# Editing a nanobody against Killer protein

The target was Killer protein: MAIVSFKHKGLKLFYTTGSTKAIRPDHVKKLRVILTALTSATTPDMLRAPAFKMHPLKGELTGYYSIWVNGNWRVTFRFIGTDVELVDYQDYH

The starting nanobody, numbered sequentially along its chain: DVQLQASGGGSVQAGGSLRLSCVASQNILTIYGMGWYRQVPGSQRERVALIVNFGTFYAGSVEGRFTISRDNAKNSIYLQMNNLKPEDSAVYYCRAFKDRSYWGQGTQVTVSS

Backbone model:
């Protein structure tokens, strides 16, 4: 499984360079764990860690999944074959 | 678009080594990640190794024997394959991620017992 694309530019910068300029400092550790899981997992079931609270989204984001970061913040993405795409990082307040 | 050219395949006896190379048509610093995949006839492509900013990732069957690396000056990644086994025989593909997936042409690796 691999991350093919991002919607969030700051998360992309974190993934590609390690820069945390657009990442909340208190999220860096959790986002690293989430991004590592999205990169290394061989099946969707490996993303069902309890701390991720992964669930499918509805409405305009039907087909997307949500992983809990902290508070109201989520990582959202969609599967494309055996990979993930359109990875976003957003506050659901 | 990213064009990828893979090379370095060939035939070796078990226990031997090969080094695969993949040259990208664009600056690899703008690419999210790159990797090596392999395919035997009748099977899906499987990920062998991936290199991203967080580090390198390997299939369990090749860990400790294969090493992925990159050379930014040459816009290239490499796969050093040591202690090769007959089950490593496959067509090896280079892959890049930049808002979509790009694939190189395959290079054949054949390991004789």
């Amino acid at each position: 499984m691999a991350i093919v694309s991002f919607k969030h530019k700051g998360l992309k910068l974190f993934y590609t360079t390690g820069s945390t300029k657009a990442i909340r400092p208190d999220h860096v550790k959790k986002l690293r764990v989430i991004l590592t899981a999205l990169t290394s997992a061989t099946t969707p079931d490996m993303l069902r860690a309890p701390a991720f609270k992964m669930h499918p989204l509805k409405g305009e984001l039907t087909g997307y999944y949500s992983i809990w970061v902290n508070g109201n913040w989520r990582v959202t993405f969609r599967f494309i074959g055996t990979d993930v795409e359109l990875v976003d990082y957003q506050d659901y307040h | 678009d990213v064009q990828l050219q893979a090379s370095g395949g060939g035939s070796v006896q078990a226990g031997g080594s090969l080094r695969l190379s993949c040259v990208a048509s664009q600056n690899i610093l703008t690419i999210y990640g790159m990797g090596w995949y392999r395919q035997v006839p009748g099977s899906q492509r499987e990920r062998v190794a991936l290199i991203v900013n967080f580090g390198t990732f390997y299939a369990g069957s090749v860990e400790g024997r294969f090493t992925i690396s990159r050379d930014n000056a040459k816009n290239s990644i490499y796969l050093q394959m040591n202690n090769l086994k007959p089950e490593d025989s496959a067509v090896y593909y280079c892959r890049a991620f930049k808002d979509r997936s790009y694939w190189g042409q395959g290079t054949q690796v054949t390991v004789s017992s």

All structures and binding outcomes here were computed predictions, not laboratory measurements.

## The CDR1 and CDR2 loops

The first trial was Y32F. In the binder's CDR1, Tyr32 lay against target Val4, Phe6, Lys12 and Thr16 and hydrogen-bonded to Lys12. With Y32F, predicted affinity fell, and the starting design remained the template, the best design so far. Phe32 gained Tyr15 but lost Val4 and the hydrogen bond. A backbone bond between binder Asp99 and target Val4 also vanished, so the hydroxyl may have helped position CDR3.

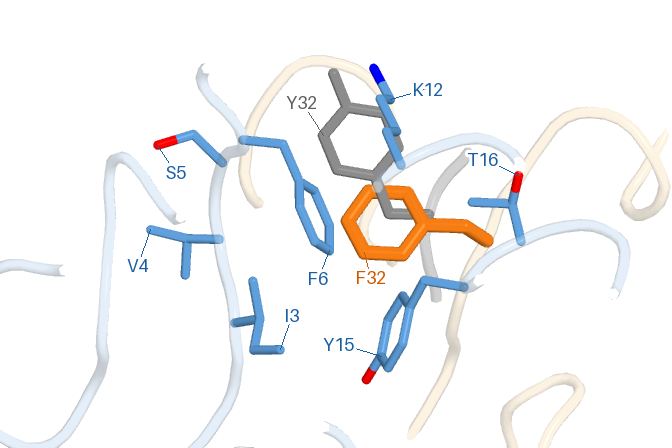
Y32F near target Val4, Phe6, Lys12, Tyr15 and Thr16, with the old side chain gray, the new one orange and target residues blue. Only one of the repeated predictions is pictured each time, with dashes for its possible hydrogen bonds; the text goes by what most predictions agree on, which may be fewer bonds.

F57L/K98R changed CDR2's Phe57, which rested on target Thr36, Thr39 and Ser40, and CDR3's Lys98, which grazed Val4. When the pair was introduced, predicted binding weakened sharply. The complex could not be modelled reliably. Losing Phe57's broad ring was a plausible cause, though neither edit was tested alone.

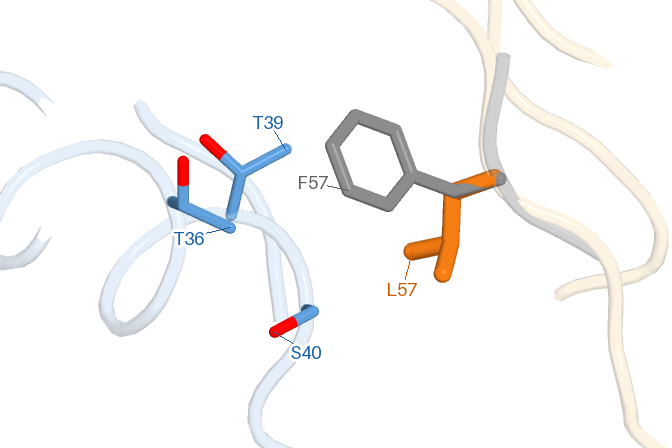
F57L laid onto the earlier design's pose, beside target Thr36, Thr39 and Ser40.

N53Y replaced a CDR2 asparagine that touched target Thr16. The variant was predicted to bind more tightly and became the template. Tyr53 covered Thr16, Thr17 and Gly18 and hydrogen-bonded to Thr17's backbone. That extra reach apparently outweighed binder Phe54 losing contact with target Phe14.

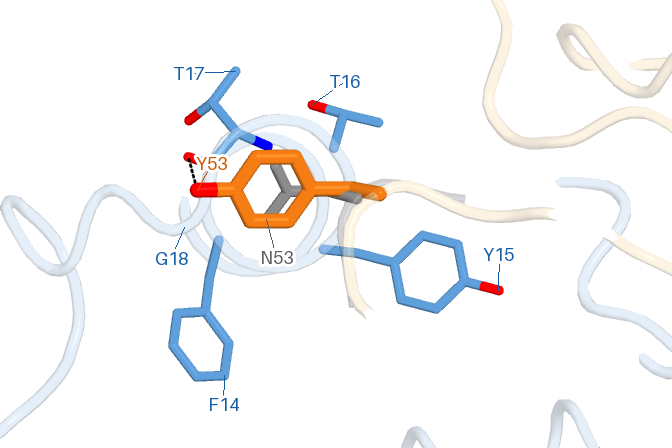
N53Y beside target Thr16, Thr17 and Gly18.

Y32F/F57K removed the hydroxyl bonded to target Lys12 and the ring lying on Thr36, Thr39 and Ser40. As a result, computed affinity dropped steeply, and no dependable binding arrangement emerged. A flexible, charged lysine was probably a poor substitute for the ring, but Y32F may have shared the cost.

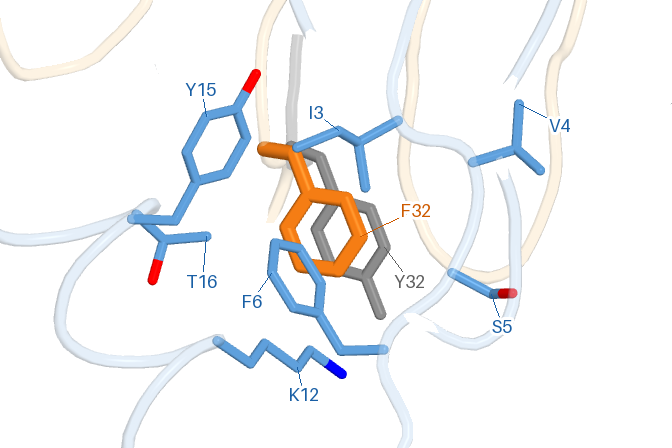
Y32F near target Val4, Phe6, Lys12 and Thr16.

## CDR3 and the base of CDR2

D99V/S101V altered binder Asp99, whose backbone bonded to that of target Val4, and Ser101, which brushed the same residue. Relative to the template, the pair seemed to strongly disfavor complex formation. Val101 settled against Val4, but Val99 lost the backbone bond. Two branched side chains may have reshaped the loop.

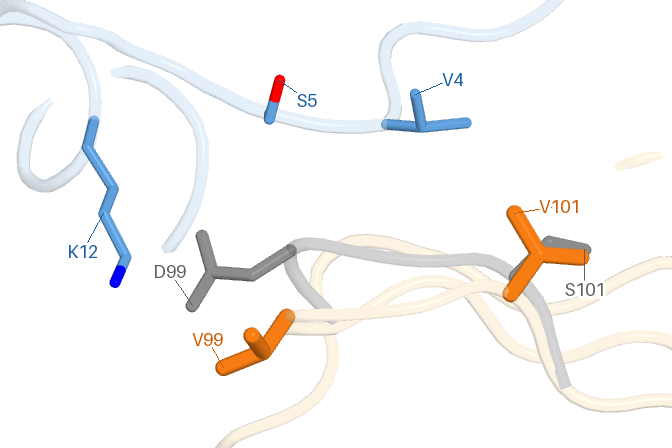
D99V/S101V near target Val4, Ser5 and Lys12.

L50I changed a CDR2 leucine in light contact with target Ala2 and Thr39. The modelled interface was plausibly as stable as before, and the template kept Leu50. Ile50 brushed the same residues plus Met1, as might be expected from a similar hydrophobic side chain.

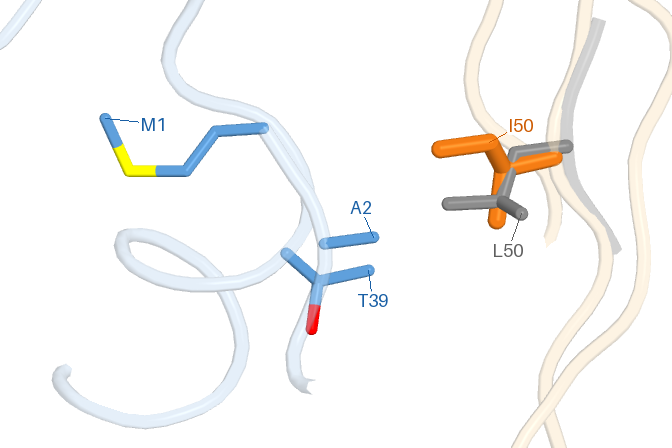
L50I near target Met1, Ala2 and Thr39.

L50S put a small polar residue in that same spot beside target Ala2 and Thr39. With serine there, predicted affinity fell. Ser50 made no lasting contact, and binder Val52 came off Thr39. Leucine's bulk probably supported the surrounding packing despite its own light touch.

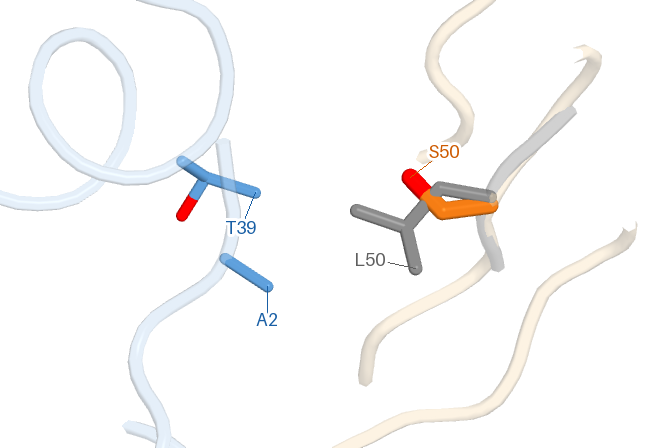
L50S near target Ala2 and Thr39.

R95Y replaced the CDR3 arginine that formed a salt bridge with target Asp83. When it was introduced, predicted binding weakened severely, and the nanobody's placement became uncertain. Neutral tyrosine could not supply the opposing charge, the likely reason for the loss.

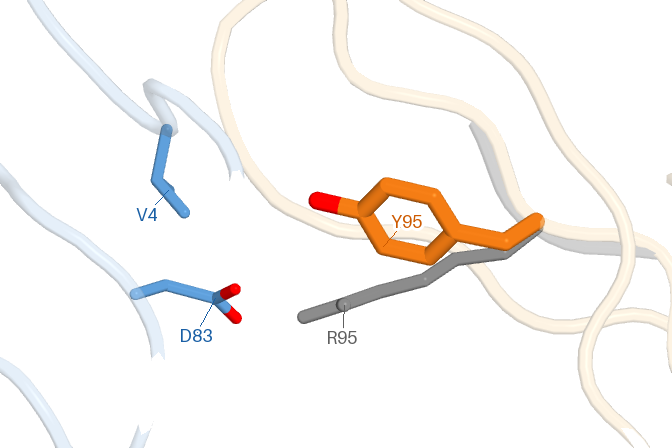
R95Y laid onto the earlier design's pose, near target Val4 and Asp83.

F97I changed a CDR3 ring resting on target Ala2 and Val4. The variant bound more tightly in the prediction and became the template. Ile97 kept only Val4, and binder framework residue Arg47 lost a hydrogen bond to target Ser40's backbone. The contacts did not explain the gain, though a smaller aliphatic side chain may have fitted more easily.

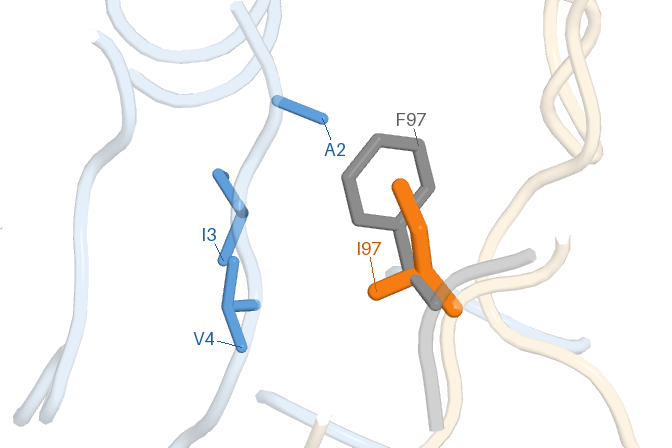
F97I beside target Ala2, Ile3 and Val4.

## Around the target's N-terminus and helices

Y32F was tried on this template, where Tyr32 touched target Val4, Phe6, Lys12 and Thr16 without the Lys12 hydrogen bond. As a result of the edit, computed affinity decreased. Phe32 kept those neighbors, while binder Phe54 shifted from target Thr36 to Phe14 and Leu35. Asp99's backbone bond to Val4 disappeared again, suggesting that the hydroxyl mattered beyond its link to Lys12.

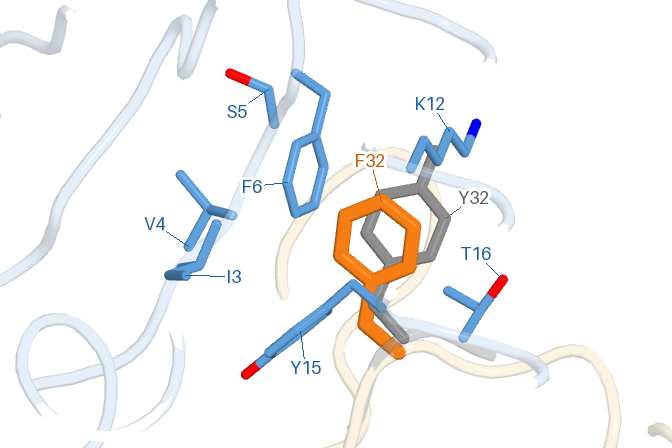
Y32F among target Val4, Phe6, Lys12 and Thr16.

L50R/R100I changed binder Leu50, which skimmed target Met1, Ala2 and Thr39, and Arg100, which skimmed Val4. Relative to the template, the pair was predicted to strongly disfavor complex formation. Yet Arg50 touched Ala2 and bonded to the backbones of Met1 and Thr39, Arg47 regained its Ser40 bond, and Ile100 still grazed Val4. The cost of burying a charge might have offset the new bonds, but R100I could also have been responsible.

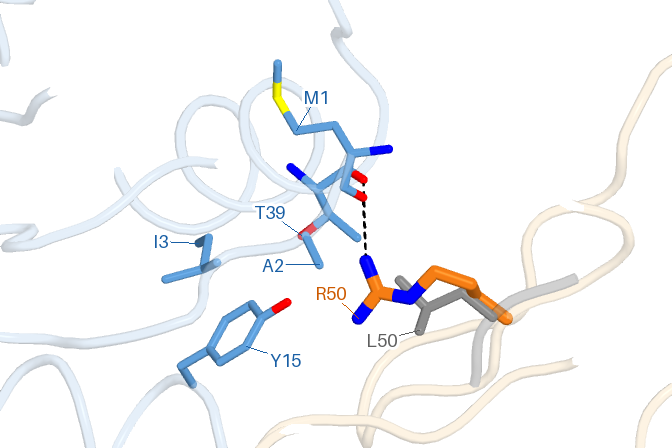
L50R near target Met1, Ala2 and Thr39.

Y53V/I97F replaced the tyrosine spanning target Thr16 to Gly18 and the isoleucine on Val4. The modelled interface was much less stable. Phe97 regained Ala2, while Val53 lost Gly18 and the bond to Thr17's backbone. Both edits removed earlier gains, so both probably contributed.

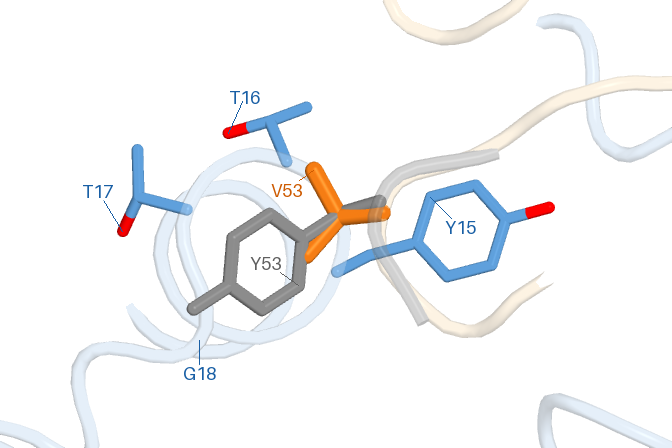
Y53V beside target Thr16, Thr17 and Gly18.

## The aromatic face of CDR2 and its neighbors

F54Y added a hydroxyl to the binder ring lying against target Tyr15 and Thr36. With F54Y, predicted affinity fell. Tyr54 touched Tyr15 and Arg32 and hydrogen-bonded to Thr36, and Arg47 bonded to Ser40's backbone. The new bonds perhaps failed to repay the cost of stripping water from the hydroxyl.

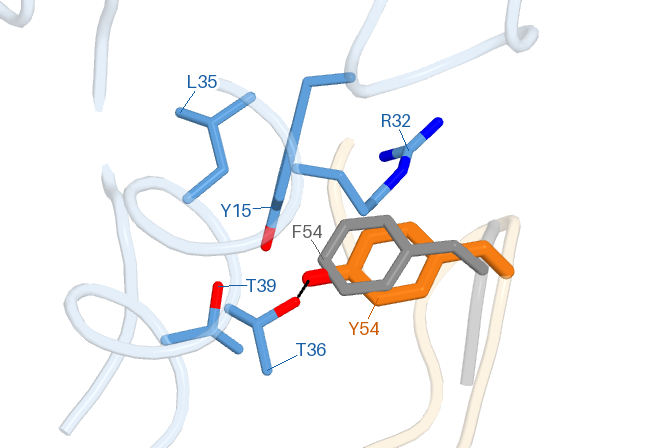
F54Y among target Tyr15, Arg32, Leu35 and Thr36.

Y53Q exchanged the ring over target Thr16, Thr17 and Gly18 for a flexible amide. When it was introduced, predicted binding weakened. Gln53 kept both threonines but lost Gly18 and the backbone bond. Like asparagine and valine, it apparently lacked tyrosine's combination of a broad surface and a distant hydroxyl.

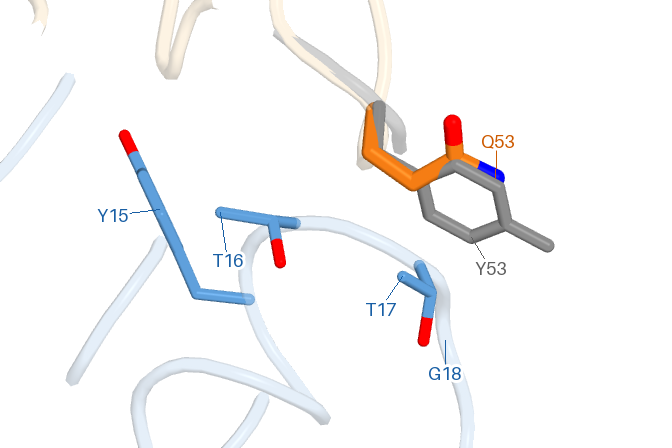
Y53Q beside target Thr16, Thr17 and Gly18.

F54Y/F57W enlarged both the ring on target Tyr15 and Thr36 and the ring on Thr36, Thr39 and Ser40. The variant was predicted to bind far less tightly. Tyr54 bonded to Thr36's side chain and backbone, while Trp57 left Thr36 and Thr39 for Ser40 and Thr42. The loss exceeded that of F54Y alone, suggesting that tryptophan was too bulky, at least alongside Tyr54.

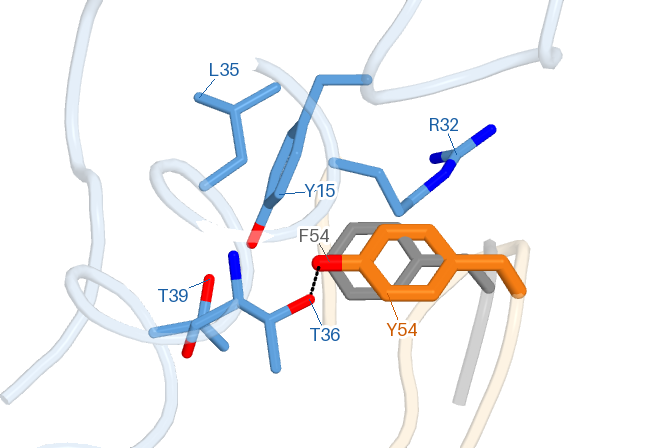
F54Y near target Tyr15, Arg32, Thr36 and Thr39.

V52T/I97L changed binder Val52, in faint contact with target Tyr15 and Thr39, and Ile97, which rested on Val4. As a result, computed affinity increased, and both edits were kept. Thr52 settled against Tyr15, and Leu97 reached both Ala2 and Val4. Binder Tyr32 also gained Tyr15, while Phe54 traded Thr36 for Phe14 and Leu35. Closer packing plausibly helped, but neither edit could be credited alone.

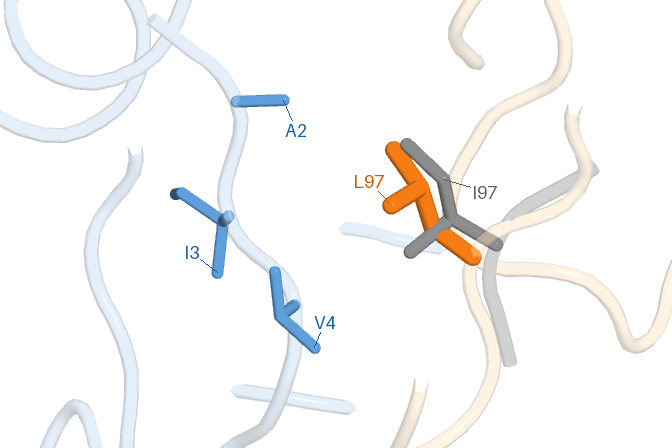
I97L beside target Ala2, Ile3 and Val4.

## What this target wants from a binder

The best design carried V52T/N53Y/F97L and was predicted to bind far better than the start, with a confidently modelled interface: DVQLQASGGGSVQAGGSLRLSCVASQNILTIYGMGWYRQVPGSQRERVALITYFGTFYAGSVEGRFTISRDNAKNSIYLQMNNLKPEDSAVYYCRALKDRSYWGQGTQVTVSS

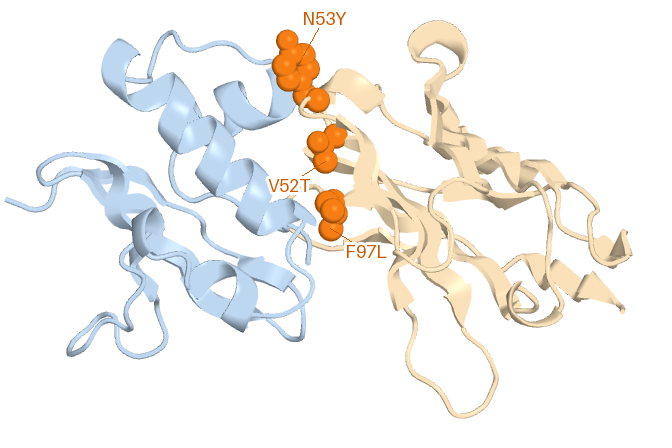
The final complex, with the target pale blue, the binder pale orange and side chains that differ from the start as orange spheres.

The predictions favored aromatic coverage of the target's helices and the adjoining loops. Binder Tyr32 lay between Val4, Phe6 and the helix bearing Lys12, Tyr15 and Thr16, and it fared better with its hydroxyl. Tyr53 reached across Thr16 to Gly18. Phenylalanine suited position 54, against Phe14, Tyr15, Arg32 and Leu35. It also appeared to suit position 57, against Thr36, Thr39 and Ser40, although that position was only changed in paired edits.

Near the target's N-terminus, the predictions favored aliphatic side chains: leucine or isoleucine at binder position 50, and isoleucine at 97, or leucine there together with Thr52 against target Tyr15. Among polar contacts, they favored keeping Arg95 opposite target Asp83 and Asp99's backbone paired with Val4. Binder Arg47 also bonded to the backbones of Met1 and Thr39, but was never edited.

The changes to avoid were removing Arg95's charge, putting a small polar residue at 50, giving up the Tyr32 hydroxyl or the Tyr53 ring, and adding a hydroxyl at 54. Extra hydrogen bonds alone were no guarantee of better predicted binding.